The target is a DUF4286 family protein from Sphingobacterium.

Target sequence: MYLYNISILVESPVHDTFLHWLQSEWLPSIRHDVKFLKMLDTPHEGHTYCVQLVVNSENDIRIFRDDHLVALQQYIGTHYGEKVFLFDSTMEYLSGQ

Starting nanobody, numbered sequentially along the chain: QVQLQESGGGLVQAGGSLRVSCAASGRTLSSLIVAWFRQAPGKEREFLAAMFSKGITAYGDSVRGRFTISRDYAKNSVDLQLDGLRPEDTAVYYCAAVSGVLMSPDPDDYDYWGQGTQVTVSS

Folding the sequences together gives this model.
């Protein structure tokens, strides 16, 4: 079982416009259960949000990327350039220690 | 249409340092996300660090605090300073690049690759 995380880093001047679009268009279009989180302790200027999903296989991550992440990347590239960027990570759930 | 070449690899004693460099021809690296990976024998490529334009960086957990990615605009290069080297750091070190907005730890997300430079750490 895996956690897929997408960190979305947004410069302050474009934050309100980008967040409005994200919450009104992109997030509602997602056909998976996702968590939307704000990162509270960042060392960087700007705002960081996370979109997270739990999946049973790494292939489910590839499907999510093709279905949803590509669209987010294209929208950011077209409208925001270097003012919004993404970092992703994949984590595996470990049994109790 | 970008060609990457790594340099600066070699043999070093444990605890030592090396600087590996990724030079580009064809276009400037400042328009690309640039990442460093390494591959030890029999292992998959491991993400080390990436740099977005404007100097935003990400690091892999295994190398956080020991390796530093930096950009040299005059040489059109992206460098990785390798400090506190250990025998388990022995690998071929690869430079990779991609256009876009996603810094990814997945090697499959990068379009351009260098040939690699060998780093060997003796005990």
């Amino acid at each position: 079982m895996y956690l897929y995380n997408i960190s979305i880093l947004v410069e302050s001047p474009v934050h309100d416009t980008f967040l409005h679009w994200l919450q009104s268009e992109w997030l509602p279009s997602i056909r998976h259960d996702v968590k939307f989180l704000k990162m509270l302790d960042t060392p960087h200027e700007g705002h960081t949000y996370c979109v997270q999903l739990v999946v049973n296989s790494e292939n489910d991550i590839r499907i999510f990327r093709d279905d949803h992440l590509v669209a987010l990347q294209q929208y950011i590239g077209t409208h925001y350039g270097e003012k919004v960027f993404l970092f992703d990570s994949t984590m595996e759930y470990l049994s109790g220690q | 249409q970008v060609q990457l070449q790594e340099s600066g690899g070699g043999l070093v004693q444990a605890g030592g340092s090396l600087r590996v460099s990724c030079a580009a021809s064809g276009r400037t690296l400042s328009s690309l996300i640039v990442a460093w990976f390494r591959q030890a024998p029999g292992k998959e490529r491991e993400f080390l660090a990436a740099m977005f334009s404007k100097g935003i960086t990400a690091y892999g957990d295994s190398v956080r605090g020991r390796f530093t990615i930096s950009r040299d605009y005059a040489k059109n290069s992206v460098d990785l300073q390798l400090d506190g080297l250990r025998p388990e750091d022995t690998a071929v070190y690869y430079c990779a690049a991609v256009s876009g907005v996603l810094m990814s730890p997945d090697p499959d997300d990068y379009d351009y690759w260098g040939q690699g430079t060998q780093v060997t750490v003796s005990s």

Every structure and outcome here comes from computation, and none has been measured.

What happens with V101G and S104T in the binder's CDR3? V101 rests against the target's Q73, I76 and L86 and forms a backbone hydrogen bond with L86, while S104 hydrogen-bonds to target D88.

Prediction: The calculation strongly disfavors this candidate and finds no reliable placement for it. Glycine removes a hydrophobic side chain and loosens the loop, a plausible cause, though threonine may contribute.

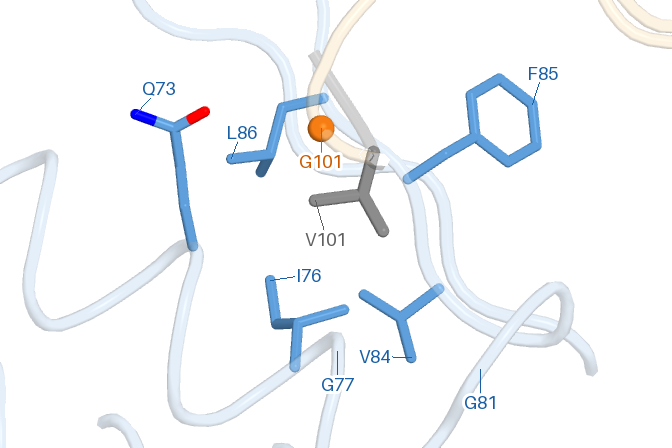
V101G overlaid on the baseline pose near Q73, I76 and L86, with the old side chain gray, the new one orange and target residues blue. Throughout, dashed lines are the polar contacts of just the one model drawn; the description keeps to bonds found in a majority of the models.

How does K54H in CDR2 fare alongside D109N in CDR3? K54 only grazes the target's E11 and E82. D109 forms a salt bridge with target R65 but sits near the like-charged D88.

Prediction: The effect is strongly negative, and the docking becomes uncertain. Both edits remove a charge, and their effects cannot be separated here.

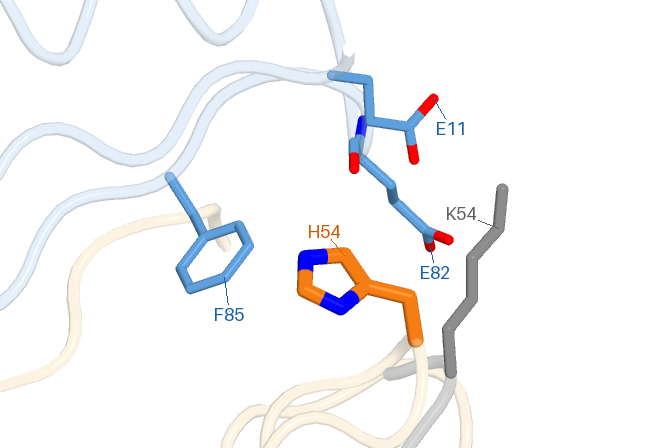
K54H overlaid on the baseline pose near target E11, E82 and F85.

What about P105D with D106N, both in CDR3? P105 lies against the target's F87 and D88, while D106 makes no lasting contact.

Prediction: The pair is helpful and enters the baseline. D105 touches target S89, and the binder's framework F47 picks up F87 as its I56 leaves F85. With D105 also near the like-charged D88, the contacts offer no clear explanation.

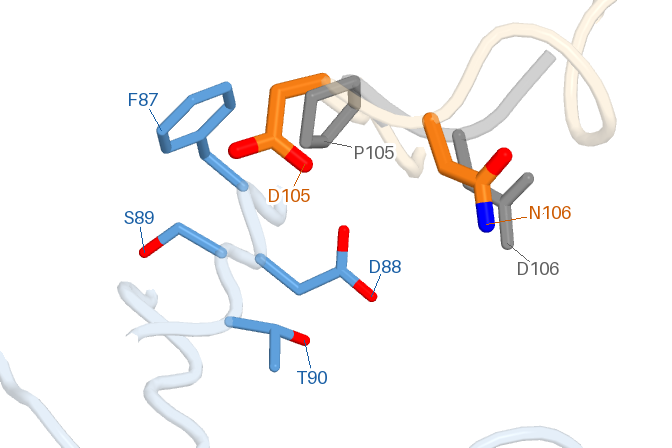
P105D and D106N with target F87, D88, S89 and T90.

What does V101I do? The valine meets the target's helix at Q73 and I76 and its strand at L86.

Prediction: The calculation favors isoleucine, which joins the baseline. It keeps those contacts and adds target E82 and F85. Binder K54 also gains F85, though L102 loses F87. The extra carbon probably fills the space between helix and strand more completely.

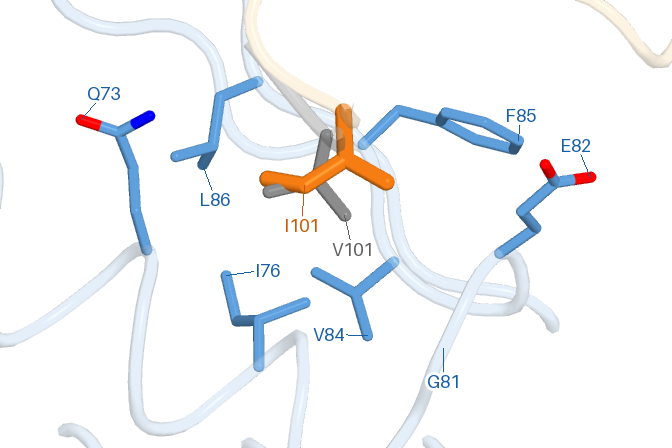
V101I among target Q73, I76, E82, F85 and L86.

How does S53G play out in CDR2? The serine hydrogen-bonds to the target's E82.

Prediction: This edit is very harmful. Glycine makes no stable contact, and binder K54, I56 and I101 each lose one, although F52 and L102 each gain one. The hydroxyl likely helps hold CDR2 against the acidic E82.

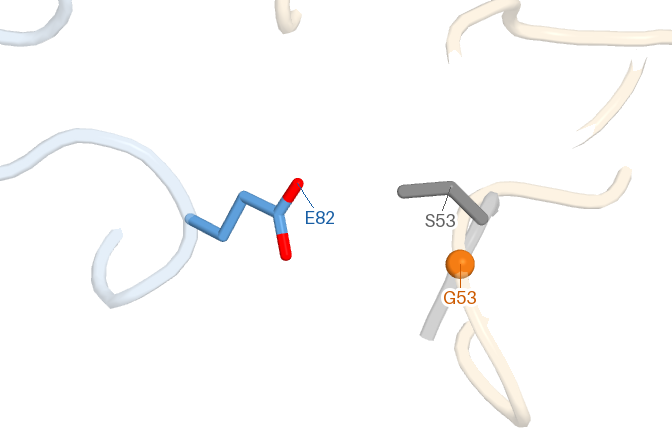
S53G beside target E82.

What follows from F52W in CDR2 plus L102S in CDR3? F52 leans on the target's F85 and L86, and L102 touches its L69, Q73, L86 and D88.

Prediction: The candidate is heavily disfavored, with no dependable binding arrangement. Tryptophan may crowd the strand, serine may leave greasy surface uncovered, or both.

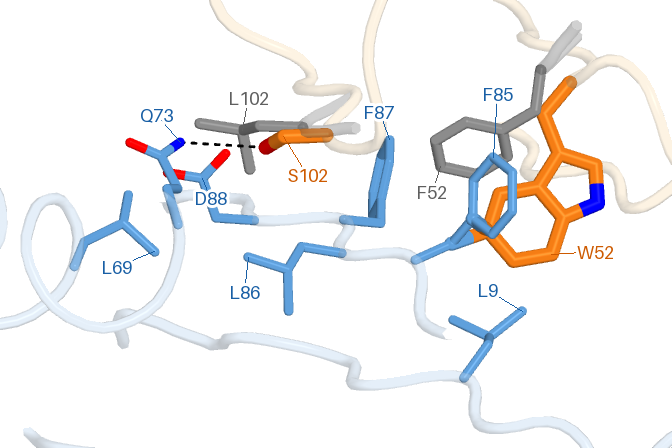
F52W and L102S with target L69, Q73, F85 and L86.

Does T57Y in CDR2 matter? The threonine just brushes the target's H44.

Prediction: The effect is neutral, and the baseline keeps threonine. Y57 settles against target P43 and H44, with a backbone hydrogen bond to H44. Extra contact with this loop apparently adds little.

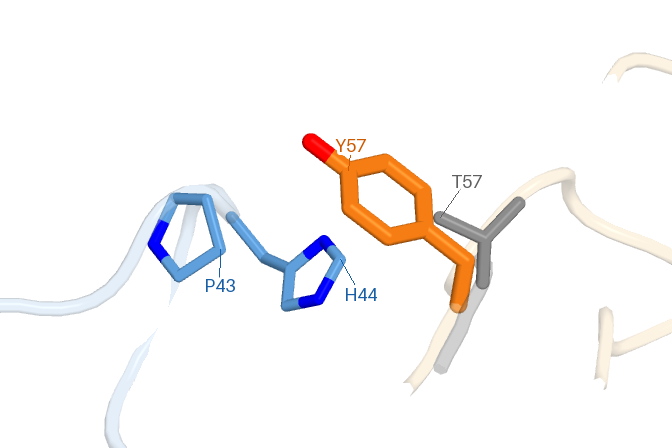
T57Y near target P43 and H44.

How do S53K and I101S work together? S53 hydrogen-bonds to the target's E82, while I101 spans its Q73, I76, E82, F85 and L86.

Prediction: Their effect is sharply negative. K53 touches E82 without a hydrogen bond or salt bridge, and S101 retains only the backbone bond to L86. Either loss could be responsible, and a nearby opposite charge does not rescue the pair.

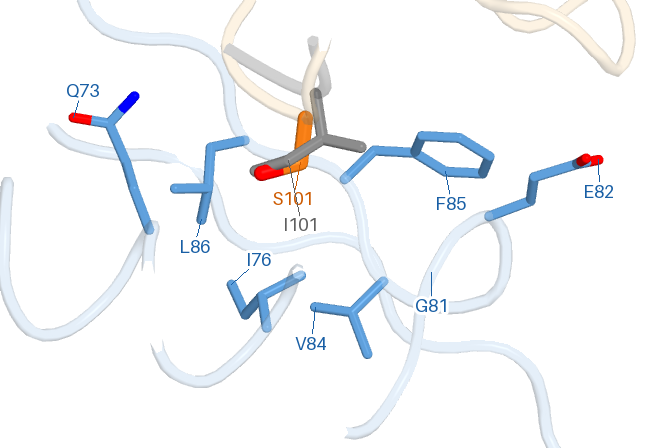
I101S among target Q73, I76, F85 and L86.

What comes of F52L alone? The binder's phenyl ring contacts both F85 and L86 on the target strand.

Prediction: Leucine is disfavored. It reaches only F85, and binder L102 slips off target L69. The broad, flat ring probably covers this surface better than a shorter, branched chain.

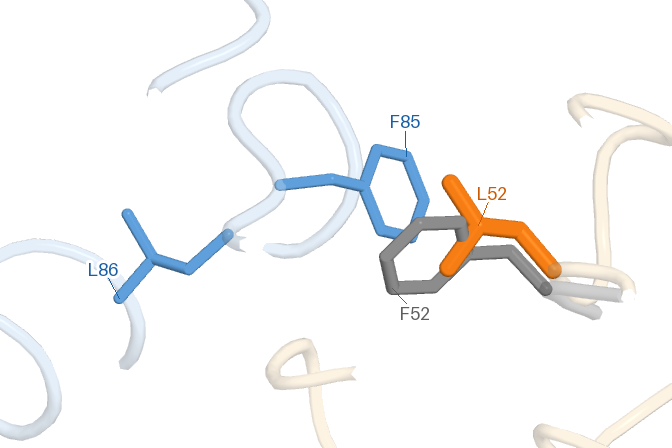
F52L beside target F85 and L86.

What if S53T is paired with D109N? S53 has its hydrogen bond to target E82, and D109 sits by target R65, its salt-bridge partner, and the acidic D88.

Prediction: The effect is positive, and both edits carry forward. T53 preserves the hydrogen bond and also nestles against E82, while N109 barely reaches R65. Added packing or relief of charge repulsion could explain the gain. The salt bridge appears dispensable, which casts suspicion on K54H in the earlier pairing with D109N.

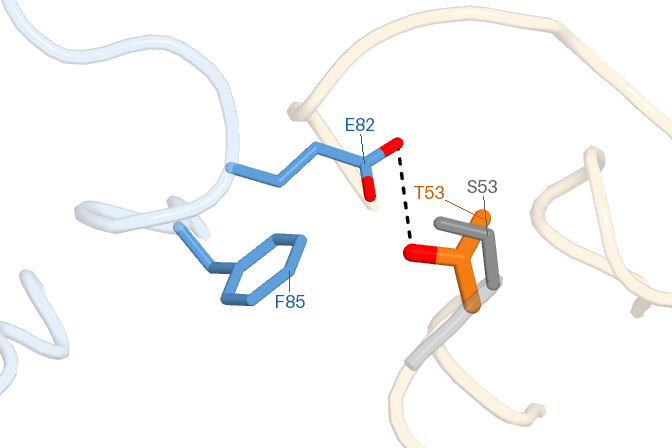
S53T near target E82 and F85.

Where do L102M and D105L lead? L102 contacts the target's L69, Q73, L86 and D88. In this baseline, D105 touches target S89 and hydrogen-bonds to the T90 backbone, while its own backbone pairs with D88.

Prediction: The combination is severely harmful and yields no trustworthy pose. Leucine's side chain cannot hydrogen-bond, and methionine is more flexible than the leucine it replaces, so either edit might unsettle CDR3.

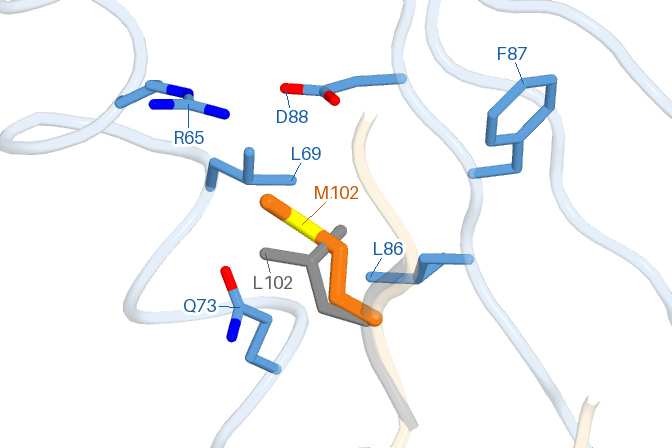
L102M near target L69, Q73, L86 and D88.

And L102Y by itself? The leucine bridges the target's helix (L69, Q73) and strand (L86, D88).

Prediction: The calculation disfavors tyrosine. Y102 keeps all these partners and adds a hydrogen bond to D88, so the contacts do not explain the decline. The ring may simply fit less comfortably.

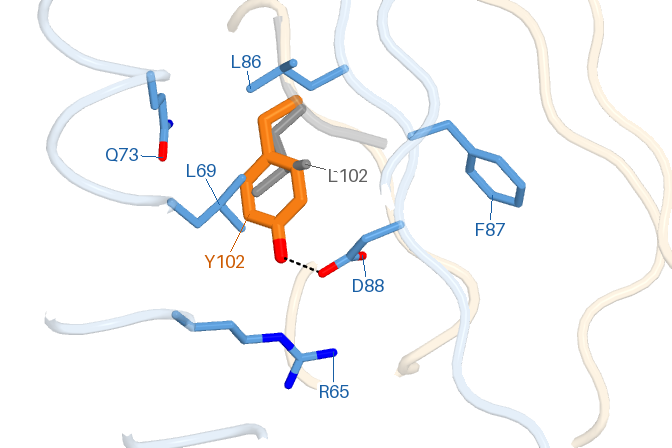
L102Y near target L69, Q73, L86 and D88.

What is the effect of T28A in CDR1 with I101V? T28 has no regular target partner, whereas I101 now touches the target's I76, E82, F85 and L86.

Prediction: It is negative. A28 also stays clear of the target, and V101 keeps the L86 backbone bond but packs only against I76 and F85. The smaller valine is the likelier cause, though it is not isolated here.

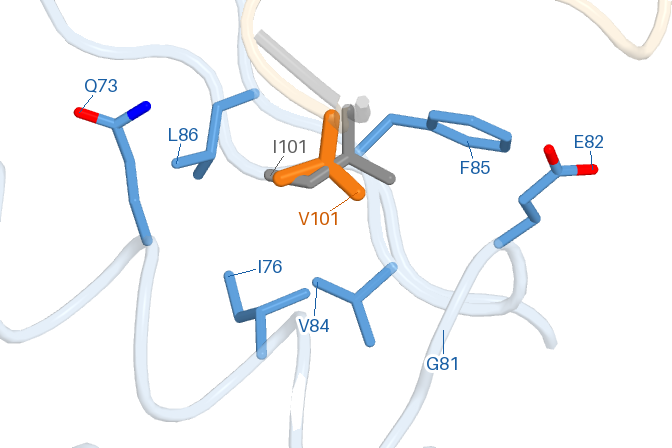
I101V among target I76, E82, F85 and L86.

How do two methionines, F52M and I101M, compare with the baseline? F52 and I101 both touch the target's F85 and L86, and I101 also reaches I76 and E82.

Prediction: They are strongly disfavored. M52 loses L86, M101 trades E82 for Q73, and binder T53 loses its hydrogen bond to E82. Hydrophobicity alone seems insufficient, perhaps because flexible chains position the loops less precisely.

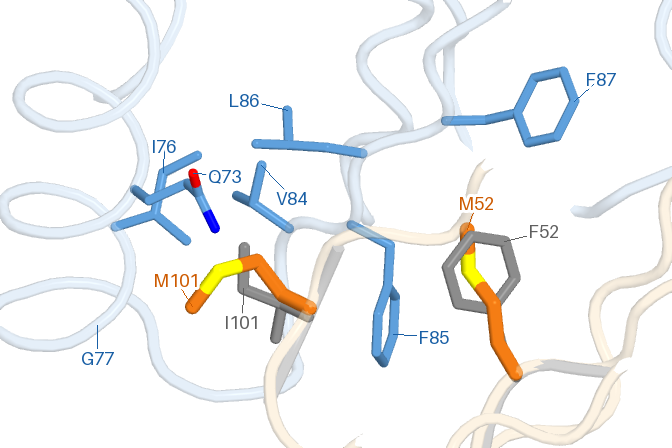
F52M and I101M with target Q73, I76, F85 and L86.

What does K54Y change? In this baseline, the lysine forms a salt bridge with the target's E11, hydrogen-bonds to the E82 backbone and lies against E82 and F85.

Prediction: The edit does great harm. Y54 still touches E82 and F85 and hydrogen-bonds to E82, but the salt bridge disappears and binder F52 loses target L86. This acidic patch probably prefers a positive charge, consistent with the K54H candidate.

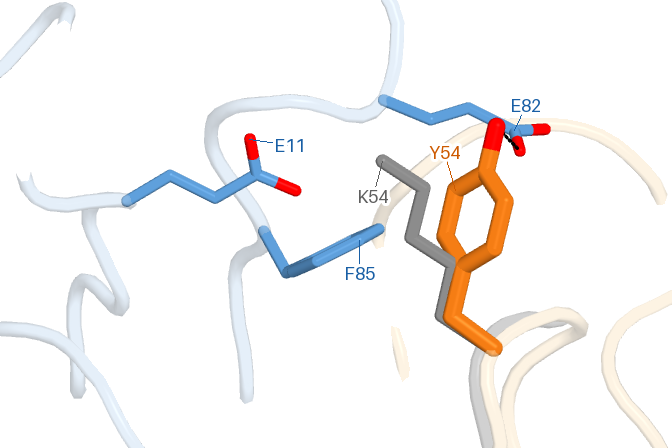
K54Y near target E11, E82 and F85.

How does I101V behave without an accompanying edit? The isoleucine sits among the target's I76, E82, F85 and L86.

Prediction: Valine is harmful, so isoleucine stays. V101 retains the L86 backbone bond but packs only against I76. This mirrors V101I and suggests that valine is enough to explain the decline seen with T28A.

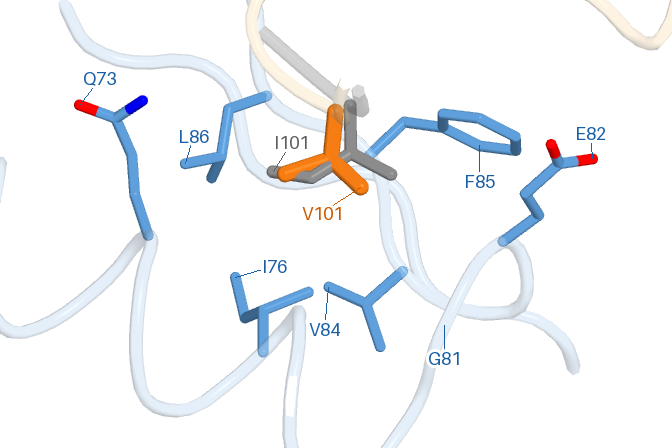
I101V beside target I76, E82, F85 and L86.

The best design carries S53T, V101I, P105D, D106N and D109N. The calculation favors it by a wide margin over the start and models its interface confidently.

Final sequence: QVQLQESGGGLVQAGGSLRVSCAASGRTLSSLIVAWFRQAPGKEREFLAAMFTKGITAYGDSVRGRFTISRDYAKNSVDLQLDGLRPEDTAVYYCAAVSGILMSDNPDNYDYWGQGTQVTVSS

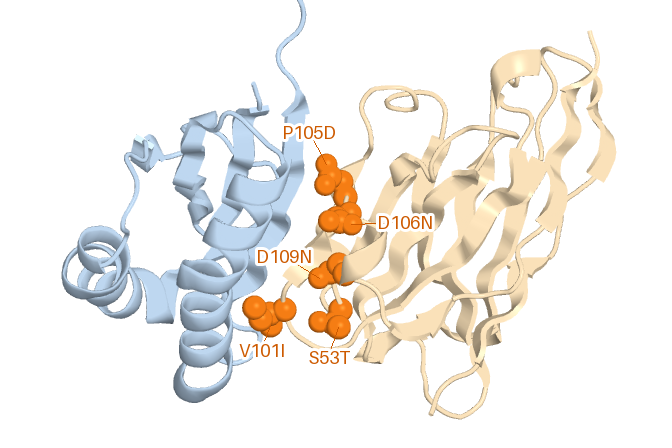
The final complex, with the target pale blue, the binder pale orange and changed side chains as orange spheres.

The predictions favor a binder that pairs with the target's F85–T90 strand and covers the hydrophobic surface around it. Binder I101, M103 and D105 supply backbone hydrogen bonds to target L86 and D88, supported by polar contacts from S104 and D105. Isoleucine at binder position 101 and leucine at 102 fill the space between strand and helix. Binder F52 lays a ring on F85 and L86, while F47, A58 and M103 cover F87. The target's acidic E11 and E82 are best met by lysine at binder position 54 and a small hydroxyl-bearing residue at 53.

The calculations argue against shrinking 101, placing tyrosine at 102, replacing the ring at 52 with an aliphatic chain, or giving up the hydroxyl at 53 or the charge at 54. Extra contact with target H44 brings no predicted gain, and the salt bridge to R65 appears optional.